Nanobody variants against a Flavobacteriales ABC transporter permease

This site on an ABC transporter permease from Flavobacteriales poses a problem of mixed chemistry. Nonpolar side chains from loops, helices and strands lie close to charged residues and exposed backbone, so a binder has to cover greasy surface without stranding the polar groups beside it.

Target sequence: MLINKENITSIIPQRAPFVMIDHLLAADETGFRTEFKIASDNLFLENTVLSESALIENIAQTCAAGFGYLNSLEEGGEPKLGFIGAVTQVQVEQAAKENDLIETSVQVLSTFDTIHLVEGTARSNGKVLLTCQMKIVLA

Starting nanobody: EVQLVESGGGLVQPGRSLTLSCAASGFTVSGIQMGWYRQAPGKQRELVAAIYGGATYYADSVKGRFTISRDNAKNSIYLQMNSLRPEDTALYYCAAYPRFEPSSYWGQGTQVTVSS

Co-folded model of the target and the binder:
């Protein structure tokens, strides 16, 4: 475990009640892993089911945590504005529900200048919920 | 540079309405978490309302009376405050949390005073 729930907002900009990750488990130049327990008061739940866009948000926040962690390791690292330039190849396998533990992995596929292409996979109980690719620009 | 500029505060009687505006520059308001906070004298700053993507949040004390909205074309968020009460008196701040890097941006605040 690299960053626990109490400290996750030290490496991502999101704040309660919109934080969609609990723990950063691993992060290096090739990828990131997080876990997230879907609490009953999560704002993205509808009828106990977490939407597809919420899983995409979980993957995006996993990227923010991973890149934020790596940036925090660099001497003189300054906060940088970033954005998602594209979300592509979204494949939905099944829904996530209240109380599920979401395990998310991100693989950094390529980096060209300030642009990072990643592939994210959200899983619960070993089953894939959603995969997608993202183009992330960190200026 | 990143700036948030609040406006629309003032002195109003209980039961009346005000609309607060927060104009952003240096970033786009779409796709990031934004919120309205308030701080009454002698109290800690508290979250009043927030918006992120399609989701909104309201503190229990303002539910049903306040509405947060976003206008991407004007790069702004708003707080519609209806049925104002004396306990809504506070300095109201706009805050933004960009998508990456752990940073936040705050306006200087706009005063709302609810008094007969």
């Amino acid at each position: 475990m690299l960053i626990n729930k109490e400290n996750i907002t030290s490496i991502i900009p999101q704040r309660a009640p919109f934080v969609m990750i609990d723990h950063l488990l691993a992060a290096d130049e090739t990828g990131f892993r997080t876990e997230f327990k879907i609490a009953s008061d999560n704002l993205f739940l509808e009828n106990t089911v977490l939407s597809e866009s919420a899983l995409i948000e979980n993957i995006a926040q996993t990227c923010a945590a991973g890149f934020g962690y790596l940036n925090s390791l660099e001497e003189g690292g300054e906060p940088k504005l970033g954005f998602i330039g594209a979300v592509t190849q979204v494949q939905v396998e099944q829904a996530a529900k209240e109380n599920d533990l979401i395990e998310t992995s991100v693989q950094v596929l390529s980096t060209f200048d300030t642009i990072h292409l990643v592939e994210g996979t959200a899983r619960s109980n070993g089953k894939v919920l959603l995969t997608c690719q993202m183009k992330i620009v960190l200026a | 540079e990143v700036q948030l500029v609040e406006s629309g505060g003032g002195l109003v009687q209980p039961g009346r309405s005000l609309t607060l505006s927060c104009a952003a520059s240096g970033f786009t308001v779409s796709g990031i978490q934004m919120g309205w906070y308030r701080q009454a004298p002698g109290k800690q700053r508290e979250l009043v309302a927030a918006i992120y993507g399609g989701a909104t949040y309201y503190a229990d004390s303002v539910k049903g009376r306040f509405t947060i909205s976003r206008d991407n074309a004007k790069n702004s968020i708003y707080l519609q405050m209806n049925s104002l009460r004396p306990e809504d008196t506070a300095l109201y701040y706009c805050a933004a949390y960009p998508r990456f890097e752990p940073s936040s941006y705050w306006g200087q605040g706009t005063q709302v005073t609810v008094s007969s």

All structures are computed, and each outcome reflects how a prediction rates the variant's interface rather than a measurement. Residues are numbered sequentially along each chain, not by an antibody scheme. Each candidate is made from the running best and compared with it.

The first candidate carries Y57L in the binder's CDR2, where Tyr57 rests on the target's loop residues Pro17 and Leu43. The change is predicted to be very harmful, and the starting design stays. The variant cannot be placed reliably on the target, so it offers no contacts to interpret. Possibly the flat ring spans the two loops in a way that a shorter side chain cannot.

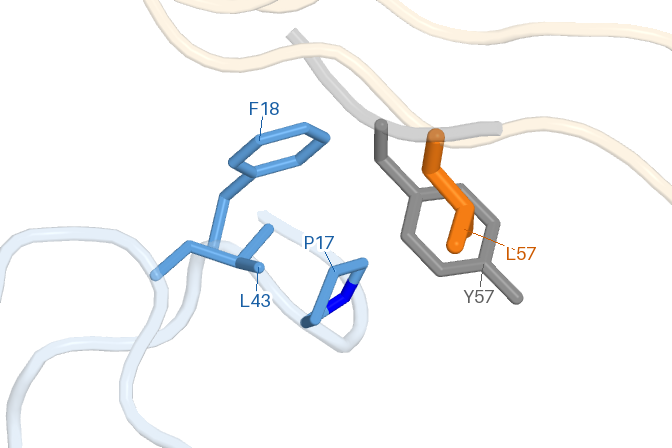
Y57L is shown with the old side chain in gray, the new one in orange, and target residues Pro17, Phe18 and Leu43 in blue. The close-ups each come from a single predicted structure, whose polar contacts are dashed; the text goes by what most predictions agree on, which may be fewer bonds.

G53L+A55V enlarges two small CDR2 residues. Gly53 has no consistent partner, while Ala55 touches the target's Phe44. This candidate is predicted to bind more tightly and becomes the running best. Leu53 now lies against the target's Phe44 and Glu57, and Val55 reaches Phe18 and Leu43 as well as Phe44. Fuller burial of this nonpolar patch is the likely reason, though the credit cannot be divided between the two changes.

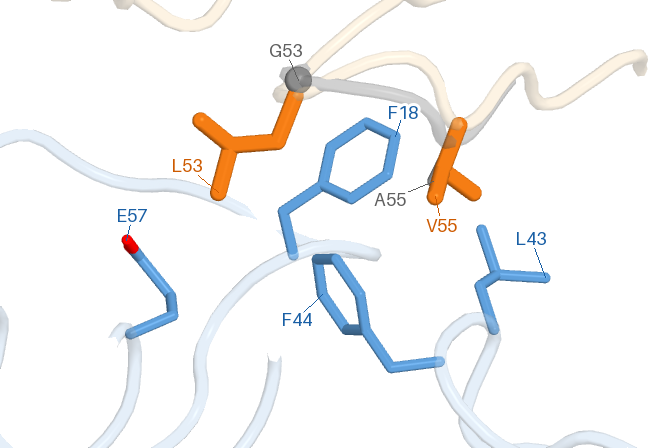
G53L+A55V is shown with target residues Phe18, Leu43, Phe44 and Glu57.

In CDR3, S103K replaces a serine that only grazes the target's Pro13. It is predicted to be harmless but brings no clear gain, so it is not kept. Lys103 finds no lasting contact, which suggests that the position is open enough to solvent to take a long, charged side chain.

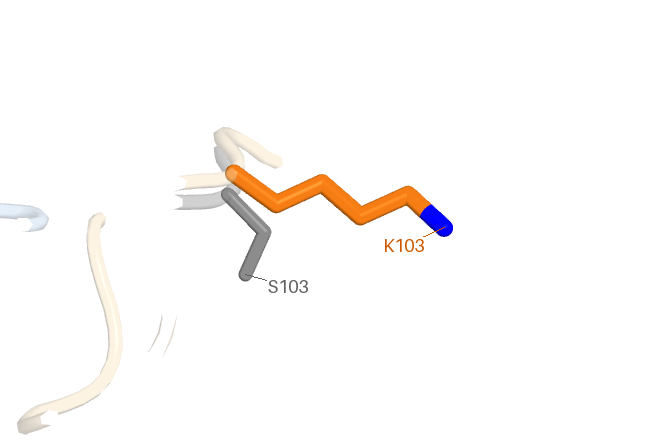
S103K is shown with no target residue near enough to draw.

P98F puts an aromatic ring in place of a CDR3 proline that also just brushes the target's Pro13. Predicted binding is much weaker, and the proline stays. Phe98 does meet the target's Leu81, so the contacts do not explain the loss. Proline restricts the backbone and may help hold CDR3 in a shape that fits.

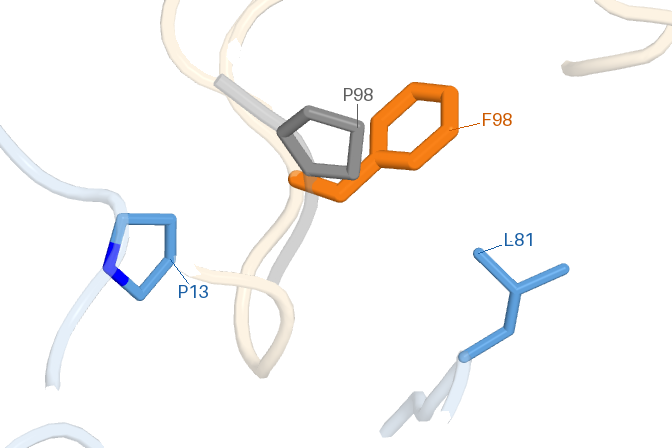
P98F is shown with target residues Pro13 and Leu81.

Q33E alters a CDR1 glutamine that hydrogen-bonds to the backbone of the target's Arg15 and lies against Arg15 and Phe18. The change is predicted to be harmful and is dropped. Glu33 retains a backbone hydrogen bond and the Phe18 contact, but no longer packs against Arg15. A partly buried carboxylate probably costs more to strip of water than a neutral amide, even with an arginine nearby.

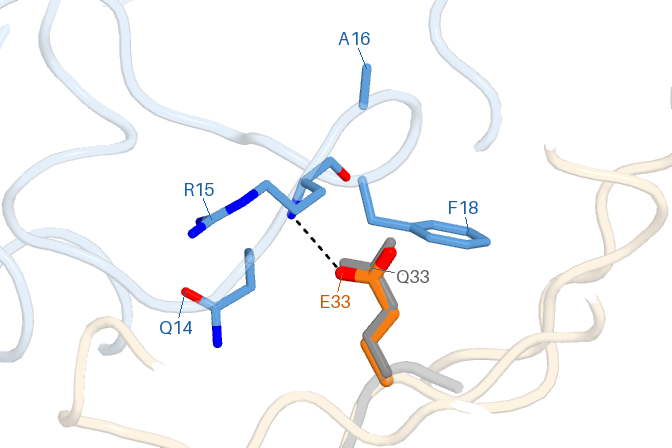
Q33E is shown with target residues Gln14, Arg15, Ala16 and Phe18.

Q33E+F100E combines that change with one in CDR3. The binder's Phe100 sits in a pocket formed by the target's helical Cys63 and Ala64 and its strand residues Gly82, Phe83, Ile84, Ile136 and Leu138. The pair is predicted to bind far more weakly and is set aside. Glu33 keeps the glutamine's contacts here, but Glu100 merely skims the target's Leu81 and Phe83. Neighboring CDR3 residues lose the target's Ile11, Pro13 and Pro79, although the binder's Pro102 gains Leu81. Since Q33E alone costs less, the added damage probably comes from offering a charge to a nonpolar pocket.

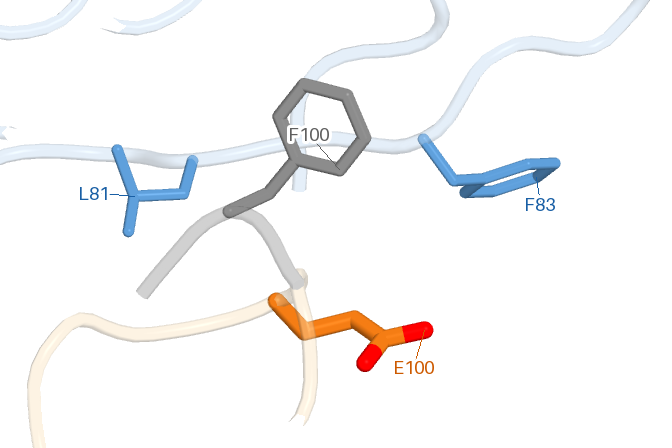
F100E is shown with target residues Leu81 and Phe83, the old binder overlaid on the new pose.

L53D+Y57S makes CDR2 more polar, replacing the leucine that meets the target's Phe44 and Glu57 and the tyrosine that covers its Pro17 and Leu43. Weaker binding is predicted, and neither change is kept. Asp53 has no stable partner, and Ser57 only brushes the target's Pro17, Phe18 and Leu43. Lost nonpolar contact is a likely cause, perhaps with repulsion between Asp53 and the target's Glu57. The contacts do not show why the penalty is milder than for Y57L, which has a different parent.

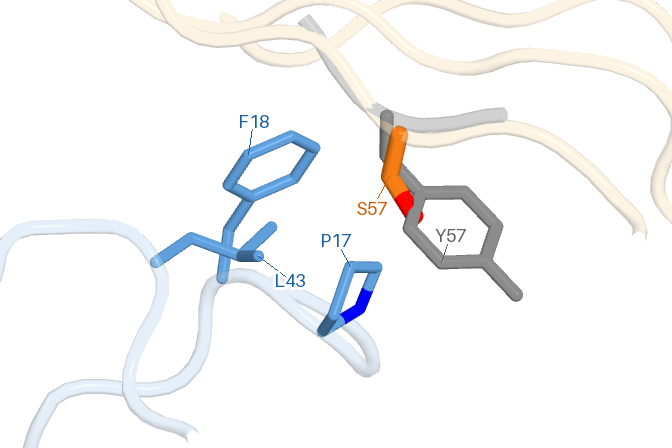
Y57S is shown with target residues Pro17, Phe18 and Leu43.

R99I exchanges a CDR3 arginine that forms a salt bridge with the target's helical Glu57 and leans on its Ile84. This is predicted to be very harmful, so Arg99 remains. No dependable model of the complex emerges. Isoleucine cannot pair with a carboxylate, making loss of the salt bridge a plausible cause.

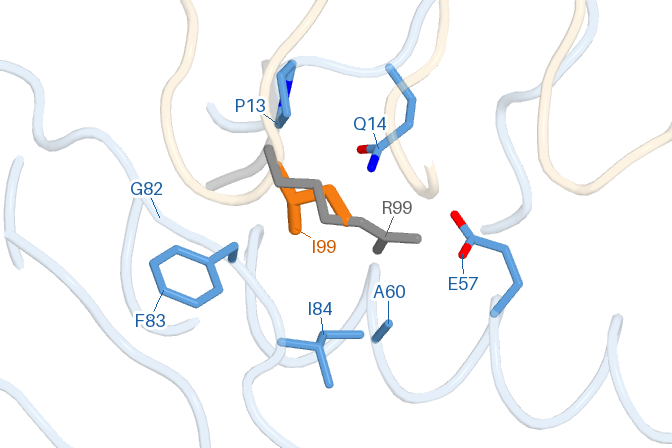
R99I is shown with nearby target residues, including Gln14, Glu57 and Ile84.

Q33W+Y52F changes two binder residues that both touch the target's Phe18. Gln33 also bonds to the target's Arg15 backbone, while Tyr52 contacts its Gln14 and hydrogen-bonds to its Glu57. The candidate is predicted to bind much more weakly and is discarded. Its position on the target is uncertain. The bulky indole may crowd the Arg15 loop, but that effect cannot be separated from removal of the tyrosine hydroxyl.

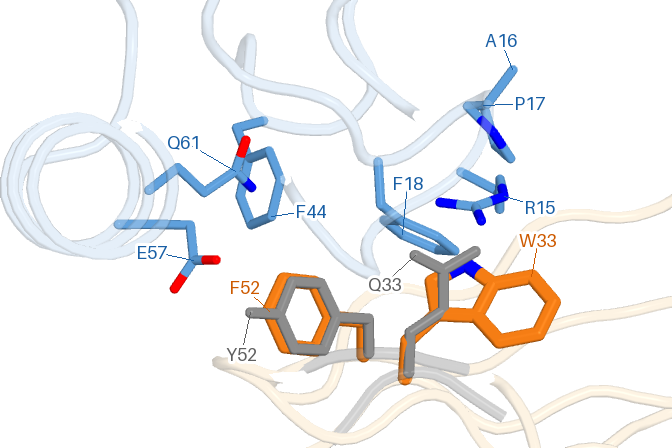
Q33W+Y52F is shown with target residues including Arg15, Phe18, Phe44 and Glu57.

Y52V+F100I swaps two rings for branched aliphatic side chains, one beside the target's Gln14, Phe18 and Glu57 and the other in the pocket. Together they are predicted to be very harmful, and the running best stands. Again there is no trustworthy bound structure. Both replacements are shorter and may fail to reach the old partners, though either could account for the loss.

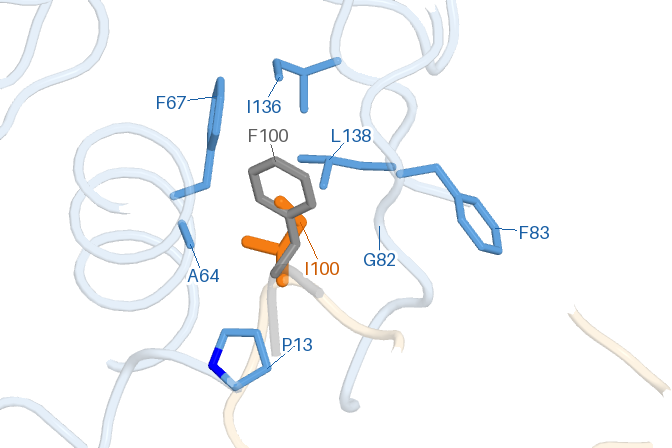
F100I is shown with target residues including Ala64, Phe83, Ile136 and Leu138.

I32W enlarges a CDR1 isoleucine that makes no regular contact with the target. The change is predicted to be helpful and joins G53L+A55V in the running best. Trp32 reaches the target's loop residue Leu81. The indole probably bridges a gap that isoleucine leaves open, burying more nonpolar surface beside the pocket.

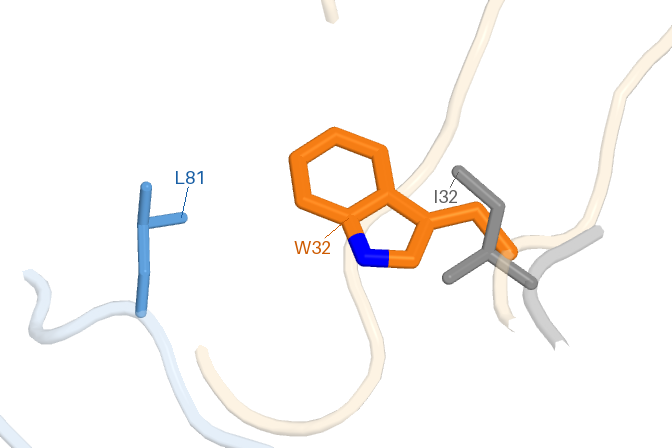
I32W is shown with target residue Leu81.

R99K+E101K places two lysines in CDR3. In the running best, Arg99 pairs with the target's Glu57 and bonds through its backbone to Gln14, while Glu101 lies along the target's Pro79 and Lys80. This candidate is predicted to bind more weakly and is not adopted. Lys99 preserves both interactions and adds the target's Ile84, and Lys101 keeps its neighbors and adds Leu81, so lost contacts are not the explanation. A positive charge beside the target's Lys80 may be unfavorable, or lysine may form a poorer salt bridge than arginine.

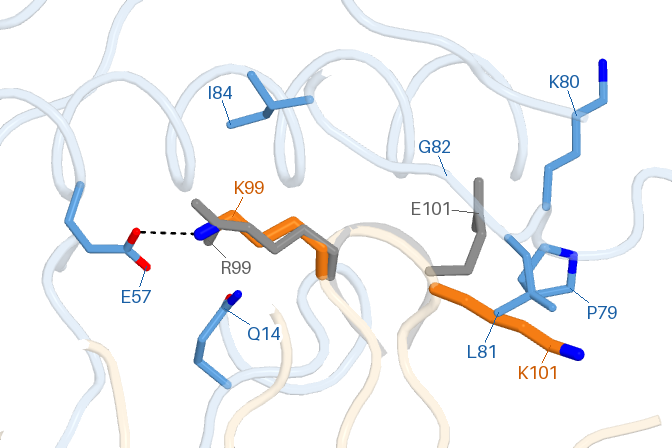
R99K+E101K is shown with target residues including Gln14, Glu57, Pro79, Lys80 and Leu81.

R99G+P102K removes the same arginine side chain and replaces a proline that sits against the target's Ser10, Ile11 and Ile12. The predicted harm is large, and both changes are dropped. Gly99 makes only glancing contacts, with no salt bridge. Lys102 keeps the target's Ser10 and gains a backbone hydrogen bond to Arg15, but gives up both isoleucines, and the binder's Trp32 loses Leu81. A flexible glycine and the loss of a rigid proline may also loosen CDR3 as a whole.

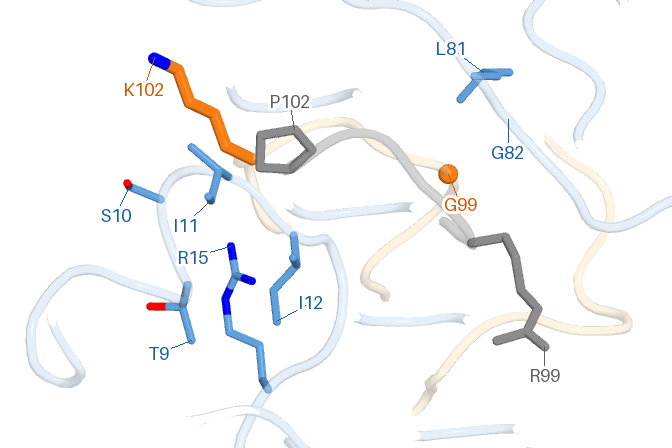
R99G+P102K is shown with target residues including Ser10, Ile11, Ile12, Arg15 and Leu81.

Y52A+S103D trims the tyrosine that hydrogen-bonds to the target's Gln14 and Glu57 and rests on Phe18. It also puts an acid in place of a serine lightly touching the target's Pro13 and Pro79. Much weaker binding is predicted, leaving the running best unchanged. The complex cannot be modelled with confidence. Alanine likely leaves a gap beside Phe18, although the aspartate may contribute.

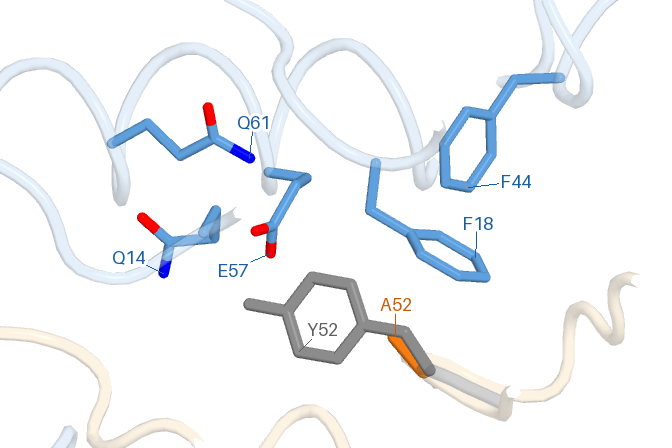
Y52A is shown with target residues Gln14, Phe18, Phe44, Glu57 and Gln61.

Y52L+S103K replaces the same two residues, starting from the same contacts, with leucine and lysine. The pair is predicted to be helpful and becomes the running best. Leu52 gives up the tyrosine's hydrogen bonds but stays against the target's Phe18 and Glu57, and the binder's Pro98 gains a backbone hydrogen bond to Gln14. Lys103 hardly reaches the target's Pro13 and is neutral on its own in an earlier background, so leucine is the likelier source of the gain. Position 52 seems to need well-fitting nonpolar bulk more than a hydroxyl.

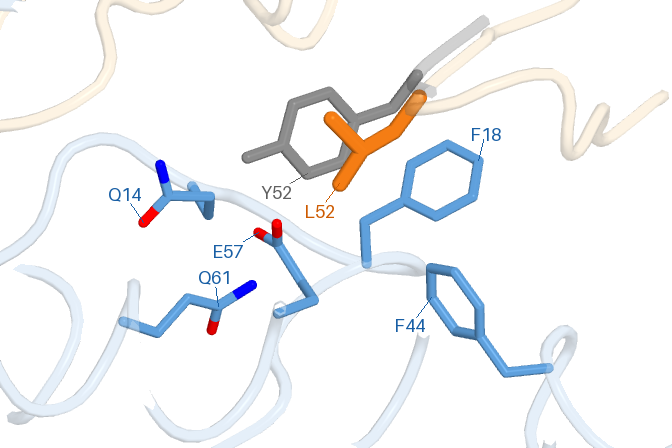
Y52L is shown with target residues Gln14, Phe18, Phe44, Glu57 and Gln61.

F100Y adds a hydroxyl to the binder ring lodged between the target's helix and strands. The variant is predicted to bind more weakly, so Phe100 stays. Tyr100 keeps the pocket contacts except Ile84. The hydroxyl probably shifts the ring or is buried without a partner.

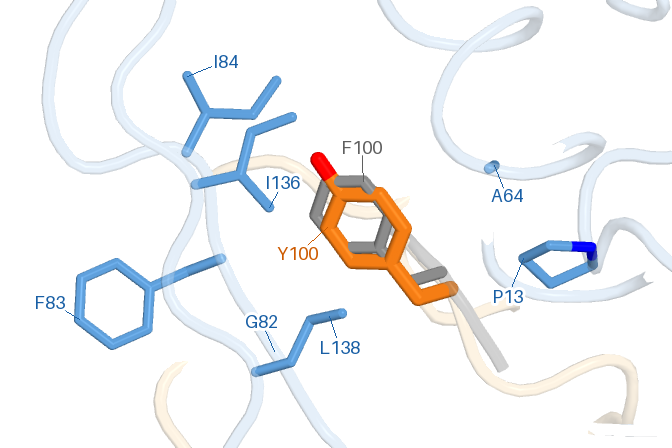
F100Y is shown with target residues including Ala64, Phe83, Ile84, Ile136 and Leu138.

The best design overall carries I32W+Y52L+G53L+A55V+S103K. It is predicted to bind far more tightly than the start, and its interface is modelled with confidence.

Final sequence: EVQLVESGGGLVQPGRSLTLSCAASGFTVSGWQMGWYRQAPGKQRELVAAILLGVTYYADSVKGRFTISRDNAKNSIYLQMNSLRPEDTALYYCAAYPRFEPKSYWGQGTQVTVSS

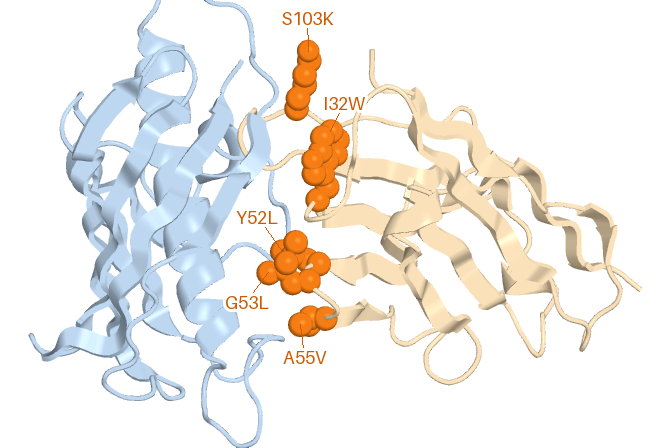
The final complex is shown with the target in pale blue, the binder in pale orange, and the side chains that differ from the start as orange spheres.

The predictions favor a binder whose CDR3 places Phe100 in the nonpolar pocket and Arg99 against the target's Glu57, flanked by Pro98 and Pro102. In CDR2 they favor Leu52, Leu53, Val55 and Tyr57, which together cover the target's Pro17, Phe18, Leu43 and Phe44 and lie against Glu57. In CDR1 they favor a large aromatic at position 32 to reach the target's Leu81 and a neutral glutamine at 33 for the Arg15 backbone. Binder position 103 accepts serine or lysine.

The same predictions argue against a charge or hydroxyl at binder position 100, an acid at 33, phenylalanine at 98, and giving up the ring at 57 or the arginine at 99. Small residues at 52, an acid at 53, tryptophan at 33 and lysine at 101 or 102 also look unfavorable, though that evidence comes only from paired changes.